Side-chain swaps in a nanobody against a YolD-like protein from Laceyella

The target was a YolD-like family protein from Laceyella, possibly just one domain of it: MGSFMQERQERLREEVQSRKLMRVAPVGREKSDVEWSLKQLGMDCMWEKSETGAHTVSVYGELARQTGRMVVIYDKHYRVSECHAFHPCHVDEIEWVKRS

The starting binder was a 118-residue nanobody, numbered here straight along its chain: QVQLVESGGGLVQPGGSLRLSCVASGFTSDDDTINWFRQAPGKEREFVAGVVFLFDTTYYADSVKGRFTVSRDDAKNTVYLQMNSLKPEDTGVYYCKRVDILLREELWGQGTQVTVSS

The two are predicted to dock like this:
Amino acid sequence: MGSFMQERQERLREEVQSRKLMRVAPVGREKSDVEWSLKQLGMDCMWEKSETGAHTVSVYGELARQTGRMVVIYDKHYRVSECHAFHPCHVDEIEWVKRS
Amino acid sequence: QVQLVESGGGLVQPGGSLRLSCVASGFTSDDDTINWFRQAPGKEREFVAGVVFLFDTTYYADSVKGRFTVSRDDAKNTVYLQMNSLKPEDTGVYYCKRVDILLREELWGQGTQVTVSS
């Protein structure tokens, strides 16, 4: 009972932290600026797929513990077009390439 | 404009304790980090400890882990560095540094002297 309550509290905290992380990737922000902010938070790109002339999908998280995840979709000019606290369904079929 | 003022430095014997304060005017946001750095005579500034406001997470250089603790009082816009079990090698000028992670703005305080006499 106590273990179940602690696990539930941890999942809720991780969800809140993932949503807070989205603050660094508002629509229109440049990819280099987003990644600079993430570095200040101890986060790095875990996976990325890029389509020539279209868009880039980057997944960010902590290497030691994957607490808080953010999926950012950049347009062809490397500016944020979408940002998600979770892995959105429409990116599940994208082939992932680990960057670090 | 945000300003940072450190205080609480002084002369202390080895094994003693000090609490440093970093008061930041105008910051009210999870977008900030506050880090403590120190500079000994003839050396480069080195990271000591810090806090990431977004996650309320603290982190420490290996040389101070278990001896130093970072805490914060948001009502006073203050970050503290509690320094215990001080050693002569902890001597130096201690600076706080604020980084706004969205605006990519960095600001340094003026520093406060800590001297641990042997």

The site on the target was mostly helical, taking in Gln17, Lys20, Leu21, Arg23, Val24, Asp33, Trp36, Ser37, Gln40 and Leu41, with Arg29, Gly42 and Met43 in loops and Glu62 and Arg69 in strands. All structures and binding effects here were predicted by computer, not measured in a lab. Every swap was in the nanobody, and each variant was built on and compared with the best design so far, called the template.

Taken together, L54Y+L102V appeared to disfavor binding strongly in the prediction. Leu54 in CDR2 had rested against the target's Lys20 and Leu41, while Leu102 in CDR3 touched target Val24 and made a backbone hydrogen bond to Arg29. The variant had no reliable bound structure, so either the bulkier tyrosine or the shorter valine could have been responsible.

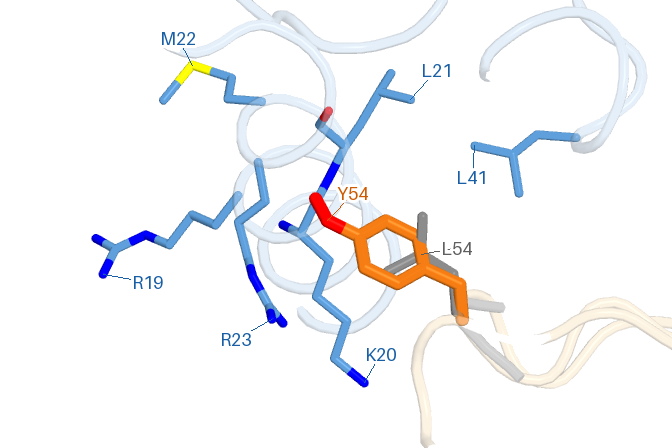
L54Y near target Lys20, Leu21 and Leu41, with the old side chain gray, the new one orange and target residues blue. The close-ups each come from a single predicted structure, whose polar contacts are dashed; the text goes by what most predictions agree on, which may be fewer bonds.

When D30E+D31S was modeled, the complex was essentially unaffected. Within CDR1, Ser31 gave up the salt bridge Asp31 had made to target Arg23, and Glu30 picked it up from a previously idle position. One acid apparently stood in for the other, and the template stayed.

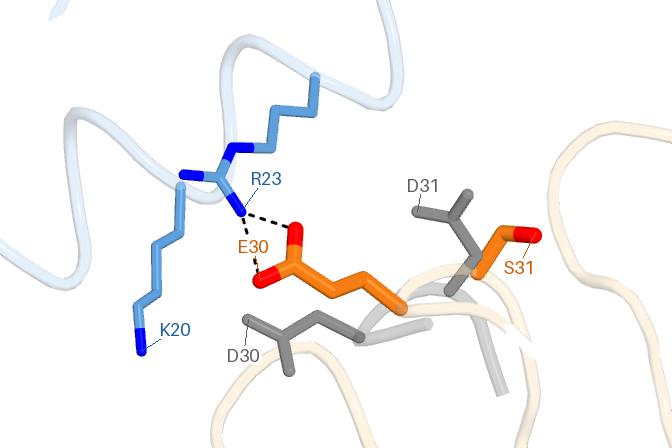
D30E and D31S beside target Lys20 and Arg23.

The predicted effect of L54E+R104M+E106Y, judged against the template, was a large reduction in binding. It put a charge on the nonpolar Leu54 and removed CDR3's Arg104, which had paired with target Asp33 and leaned on Trp36. Glu106 had only grazed that tryptophan. No dependable complex emerged to separate these effects.

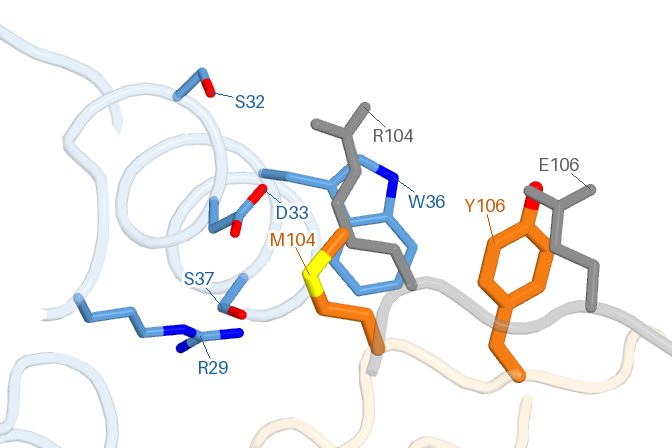
R104M and E106Y near target Arg29, Asp33 and Trp36.

As a set, D30E+R104I+E106L was predicted to weaken binding sharply, and its placement on the target was uncertain. D30E had been tolerated alongside D31S, which cast suspicion on the CDR3 swaps, particularly the loss of Arg104's salt bridge.

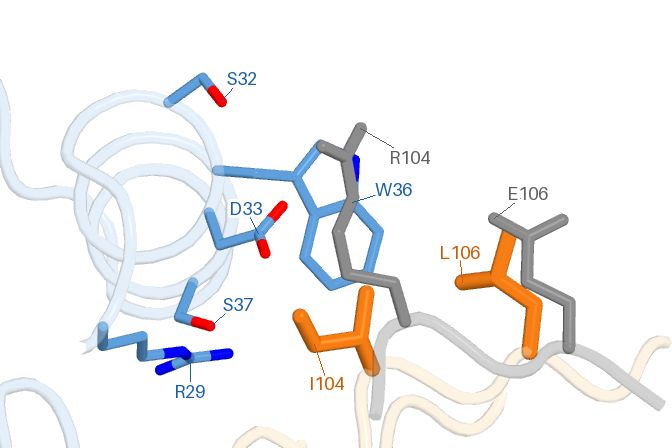
R104I and E106L near target Asp33, Trp36 and Ser37.

When R104E was modeled, the complex was severely destabilized and no longer took a convincing shape. The swap put an acid where arginine had paired with target Asp33, so repulsion was a plausible cause.

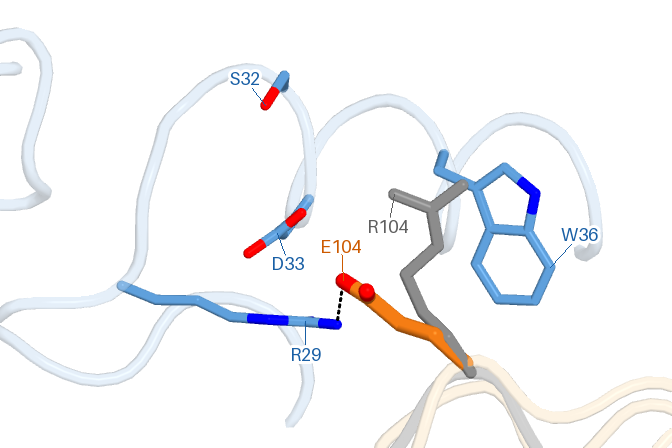
R104E near target Arg29, Asp33 and Trp36.

For L54Y alone, the computed effect was a steep drop in binding, again without a trustworthy structure. Tyrosine here was thus enough to account for the first variant's result. Its rigid ring probably did not fit where leucine had met target Lys20 and Leu41.

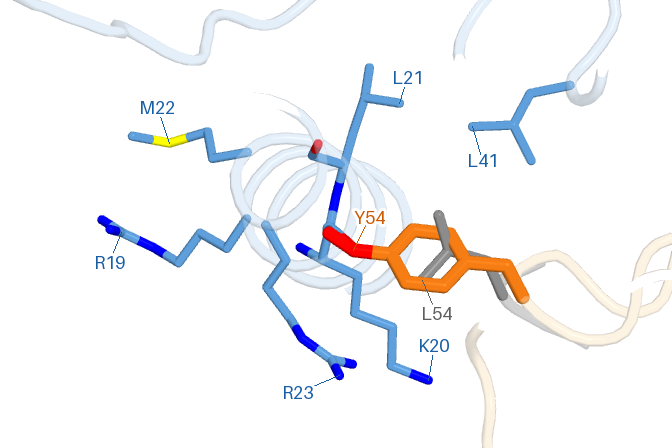
L54Y among target Lys20, Leu21, Arg23 and Leu41.

Taken together, F55Y+V99I+I101T appeared to disfavor modeled binding heavily, leaving no credible complex. Phe55 in CDR2 had sat among the target's Gln17, Leu21, Leu41 and Met43. In CDR3, Val99 had touched Trp36, and Ile101 had lain against Gln40 and Leu41 with a backbone hydrogen bond to Ser37. Adding hydroxyls to two greasy contacts may have been costly, though no swap was isolated.

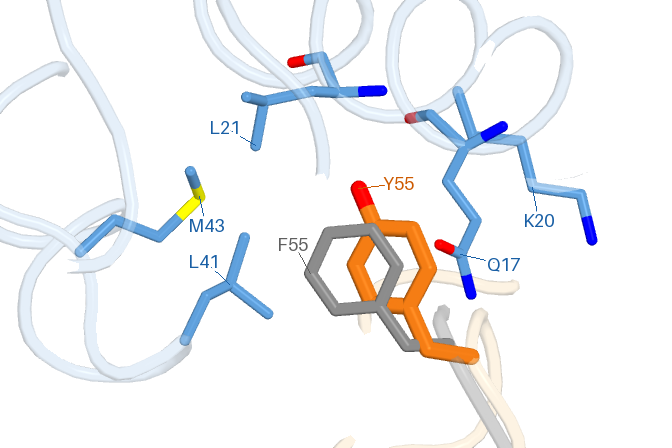
F55Y, with the variant laid onto the template's pose, near target Gln17, Leu21, Leu41 and Met43.

When D31N+L54D+I101A was modeled, the complex was greatly destabilized and could not be placed reliably. The swaps neutralized the partner of target Arg23 and cut back two hydrophobic side chains that had covered target Leu41, making one of them acidic. Any of these could have contributed.

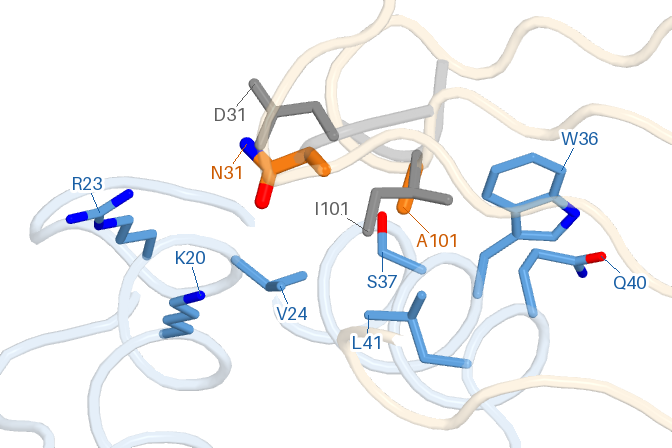
I101A and D31N near target Arg23, Ser37, Gln40 and Leu41.

The predicted effect of L102I was an improvement in binding. Isoleucine kept leucine's contact with target Val24 and the backbone hydrogen bond to Arg29, and it also reached Arg23. Branching closer to the backbone seemed to suit this surface at no change in size. This variant became the template.

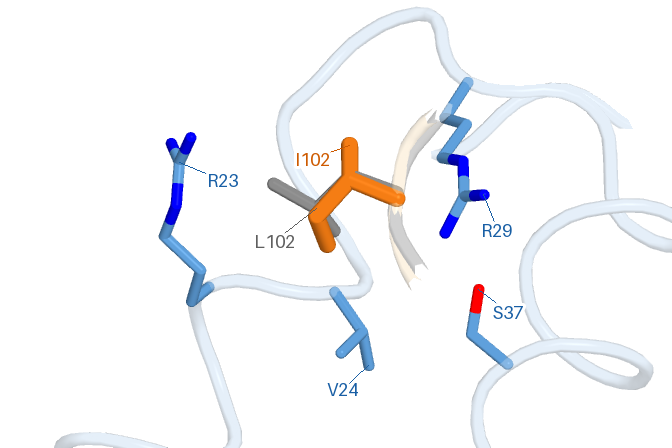
L102I beside target Arg23, Val24 and Arg29.

As a group, D31R+L54I+R104I was predicted to disfavor binding strongly, with no well-defined complex. It removed the salt bridges to target Arg23 and Asp33, put a positive charge near Arg23 and reshaped position 54. The damage could not be assigned to one swap.

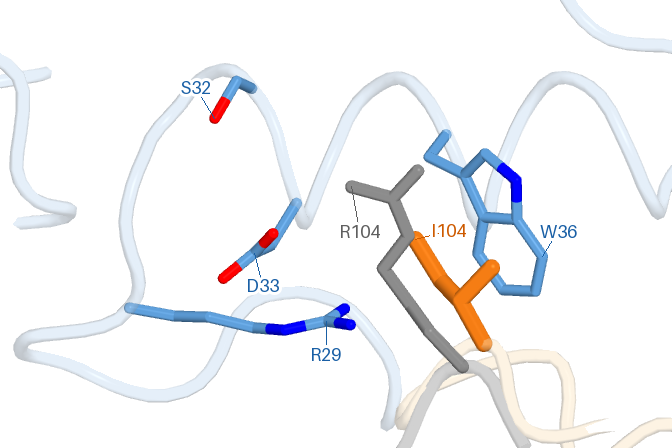
R104I, with the variant laid onto the template's pose, near target Arg29, Asp33 and Trp36.

When R104L was modeled, the complex was destabilized, although it kept a defined structure. Leucine lay against target Arg29, Asp33 and Trp36 but could not form the salt bridge. Elsewhere, the nanobody's Val52 reached target Leu41, Val99 reached Gln40, and Leu54 made a backbone hydrogen bond to Gln17. These gains apparently fell short of replacing the charge pair, and the swap was dropped.

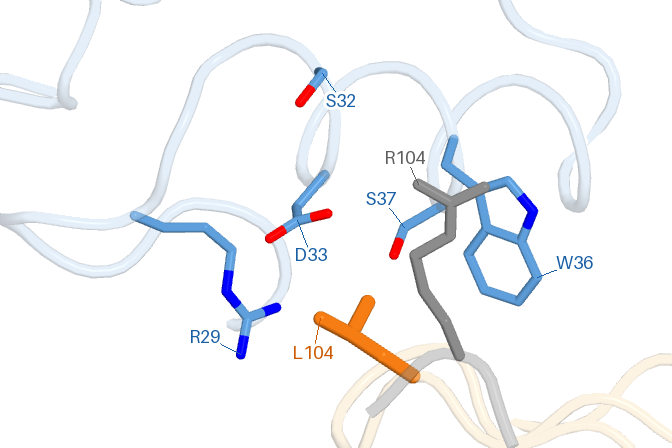
R104L beside target Arg29, Asp33 and Trp36.

Against the template, the computed effect of D31E+I101L+R104G was a major loss of binding, with no reliable structure. The first two swaps were conservative, while glycine removed everything Arg104 had offered target Asp33 and Trp36. That made it the likeliest cause, though an unproven one.

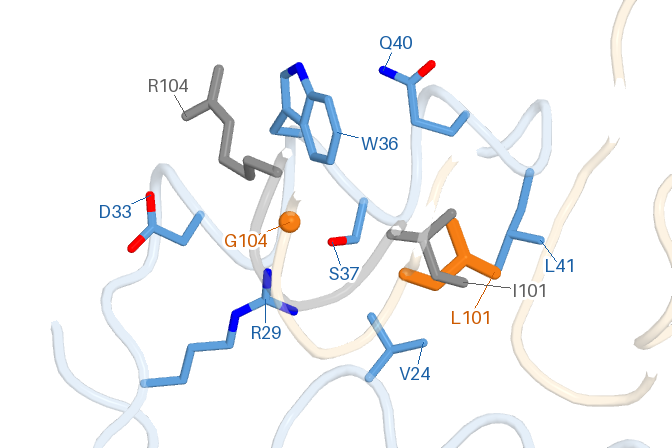
I101L and R104G near target Asp33, Trp36, Gln40 and Leu41.

Taken as a pair, D31Y+I101V appeared to favor binding strongly in the prediction. Tyr31 traded the salt bridge for packing against target Lys20 and Arg23 and a hydrogen bond to the Lys20 backbone. Long basic side chains have nonpolar stems that can suit an aromatic ring. The smaller Val101 kept isoleucine's contacts and also nestled against target Ser37.

In CDR2, Val52 gained target Leu41 as Phe55 lost it, and Leu54 gained Leu21 and a backbone hydrogen bond to Gln17. Ile102 lost its bond to target Arg29. The credit could not be split between the swaps, and both went into the template.

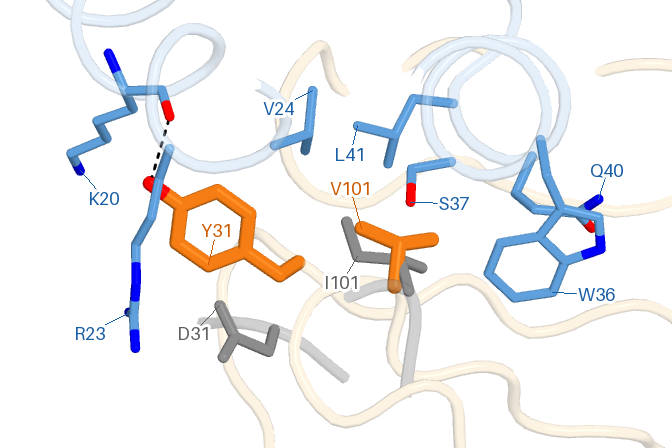
I101V and D31Y near target Lys20, Arg23, Ser37 and Leu41.

When Y31D+R104Y+E106V was modeled, the complex was badly destabilized despite several new contacts. Tyr104 lay against target Arg29, Asp33 and Trp36, hydrogen bonding to Arg29 and the Asp33 backbone, while Val106 met Trp36 and Val99 met Gln40. Position 104 lost its salt bridge, however, and Asp31 recovered its own to target Arg23 at the expense of tyrosine's contacts. The result was consistent with Tyr31 mattering, without proving it.

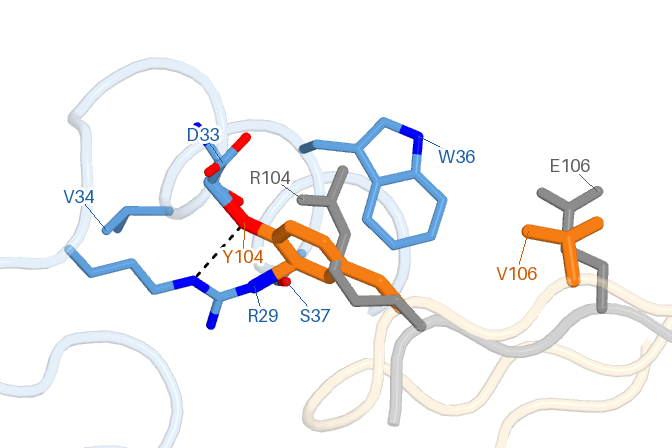
R104Y and E106V near target Arg29, Asp33 and Trp36.

The predicted effect of T33V+V99S+R104L was an improvement in binding. In CDR1, Val33 settled against target Gln40, which threonine had hardly reached, and Ser99 kept valine's contact with Trp36. Leu104 covered target Arg29, Asp33 and Trp36, giving up the salt bridge but also removing a positive charge that sat close to Arg29 in this template. Ile102 regained its backbone bond to Arg29, and Glu106 closed in on Trp36. Since R104L alone had hurt earlier, its value presumably depended on the surrounding swaps. All three were carried forward.

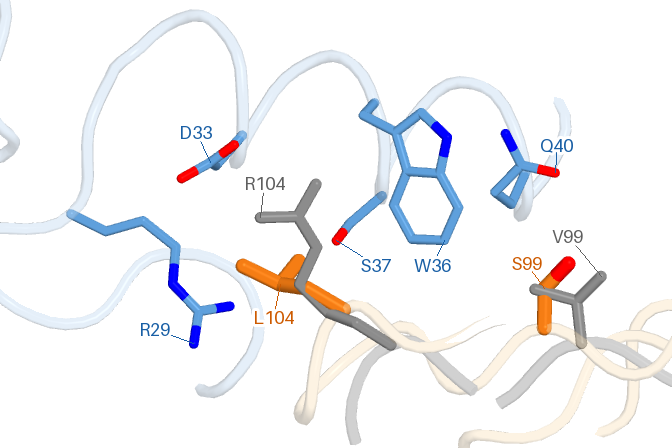
R104L and V99S near target Arg29, Asp33, Trp36 and Gln40.

Taken together, V33S+V52I+D100Y was expected to disfavor binding. Ser33 exchanged packing on target Gln40 for a hydrogen bond to its backbone, Ile52 touched Leu41 as valine had, and CDR3's Tyr100, like the aspartate, only brushed Trp36. Leu54 gained packing with target Gln17 and Ser99 with Gln40, but Phe55 lost Leu21. Lost nonpolar contact may have mattered, though the contacts gave no clear answer. The template stayed.

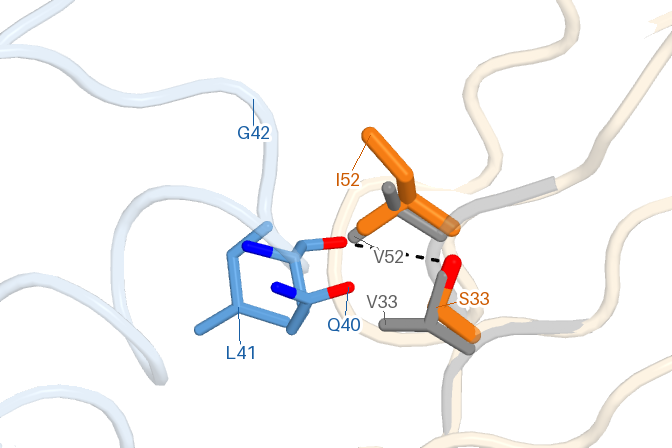
V52I and V33S near target Gln40, Leu41 and Gly42.

The best design overall was therefore D31Y+T33V+V99S+I101V+L102I+R104L, with a confidently modeled interface and far better predicted binding than the start: QVQLVESGGGLVQPGGSLRLSCVASGFTSDYDVINWFRQAPGKEREFVAGVVFLFDTTYYADSVKGRFTVSRDDAKNTVYLQMNSLKPEDTGVYYCKRSDVILLEELWGQGTQVTVSS

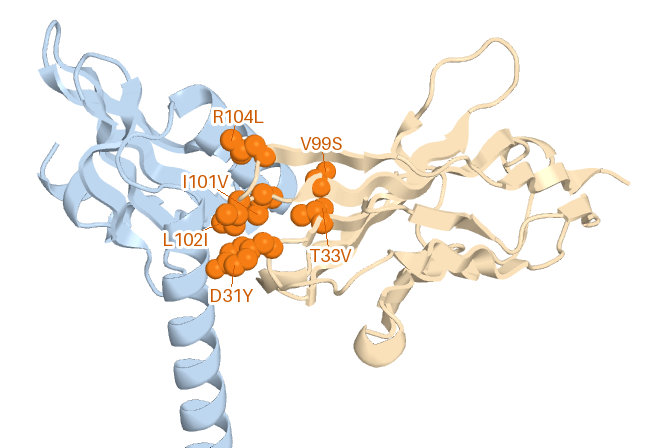
The whole final complex, with the target pale blue, the nanobody pale orange and side chains that differ from the start as orange spheres.

For this target, the predictions favored a largely hydrophobic binding face. CDR2's Val52, Leu54 and Phe55 together covered the patch around target Leu21, Leu41 and Met43. In CDR1, the preferred design set Tyr31 against target Lys20 and Arg23, paired Asp30 with Lys20, and rested Val33 on Gln40. CDR3 did best with compact branched side chains, Val101 against target Ser37, Gln40 and Leu41 and Ile102 against Arg23 and Val24, each also making a backbone hydrogen bond. Ser99, Leu104 and Glu106 met target Trp36. Position 104 suited arginine for its salt bridge to target Asp33, with leucine favored only in the later combination.

The clearest things to avoid were tyrosine at 54 and glutamate at 104, each strongly disfavored alone. Other replacements at 54, and threonine, alanine or leucine at 101, also fared poorly in the predictions, but only ever alongside other swaps.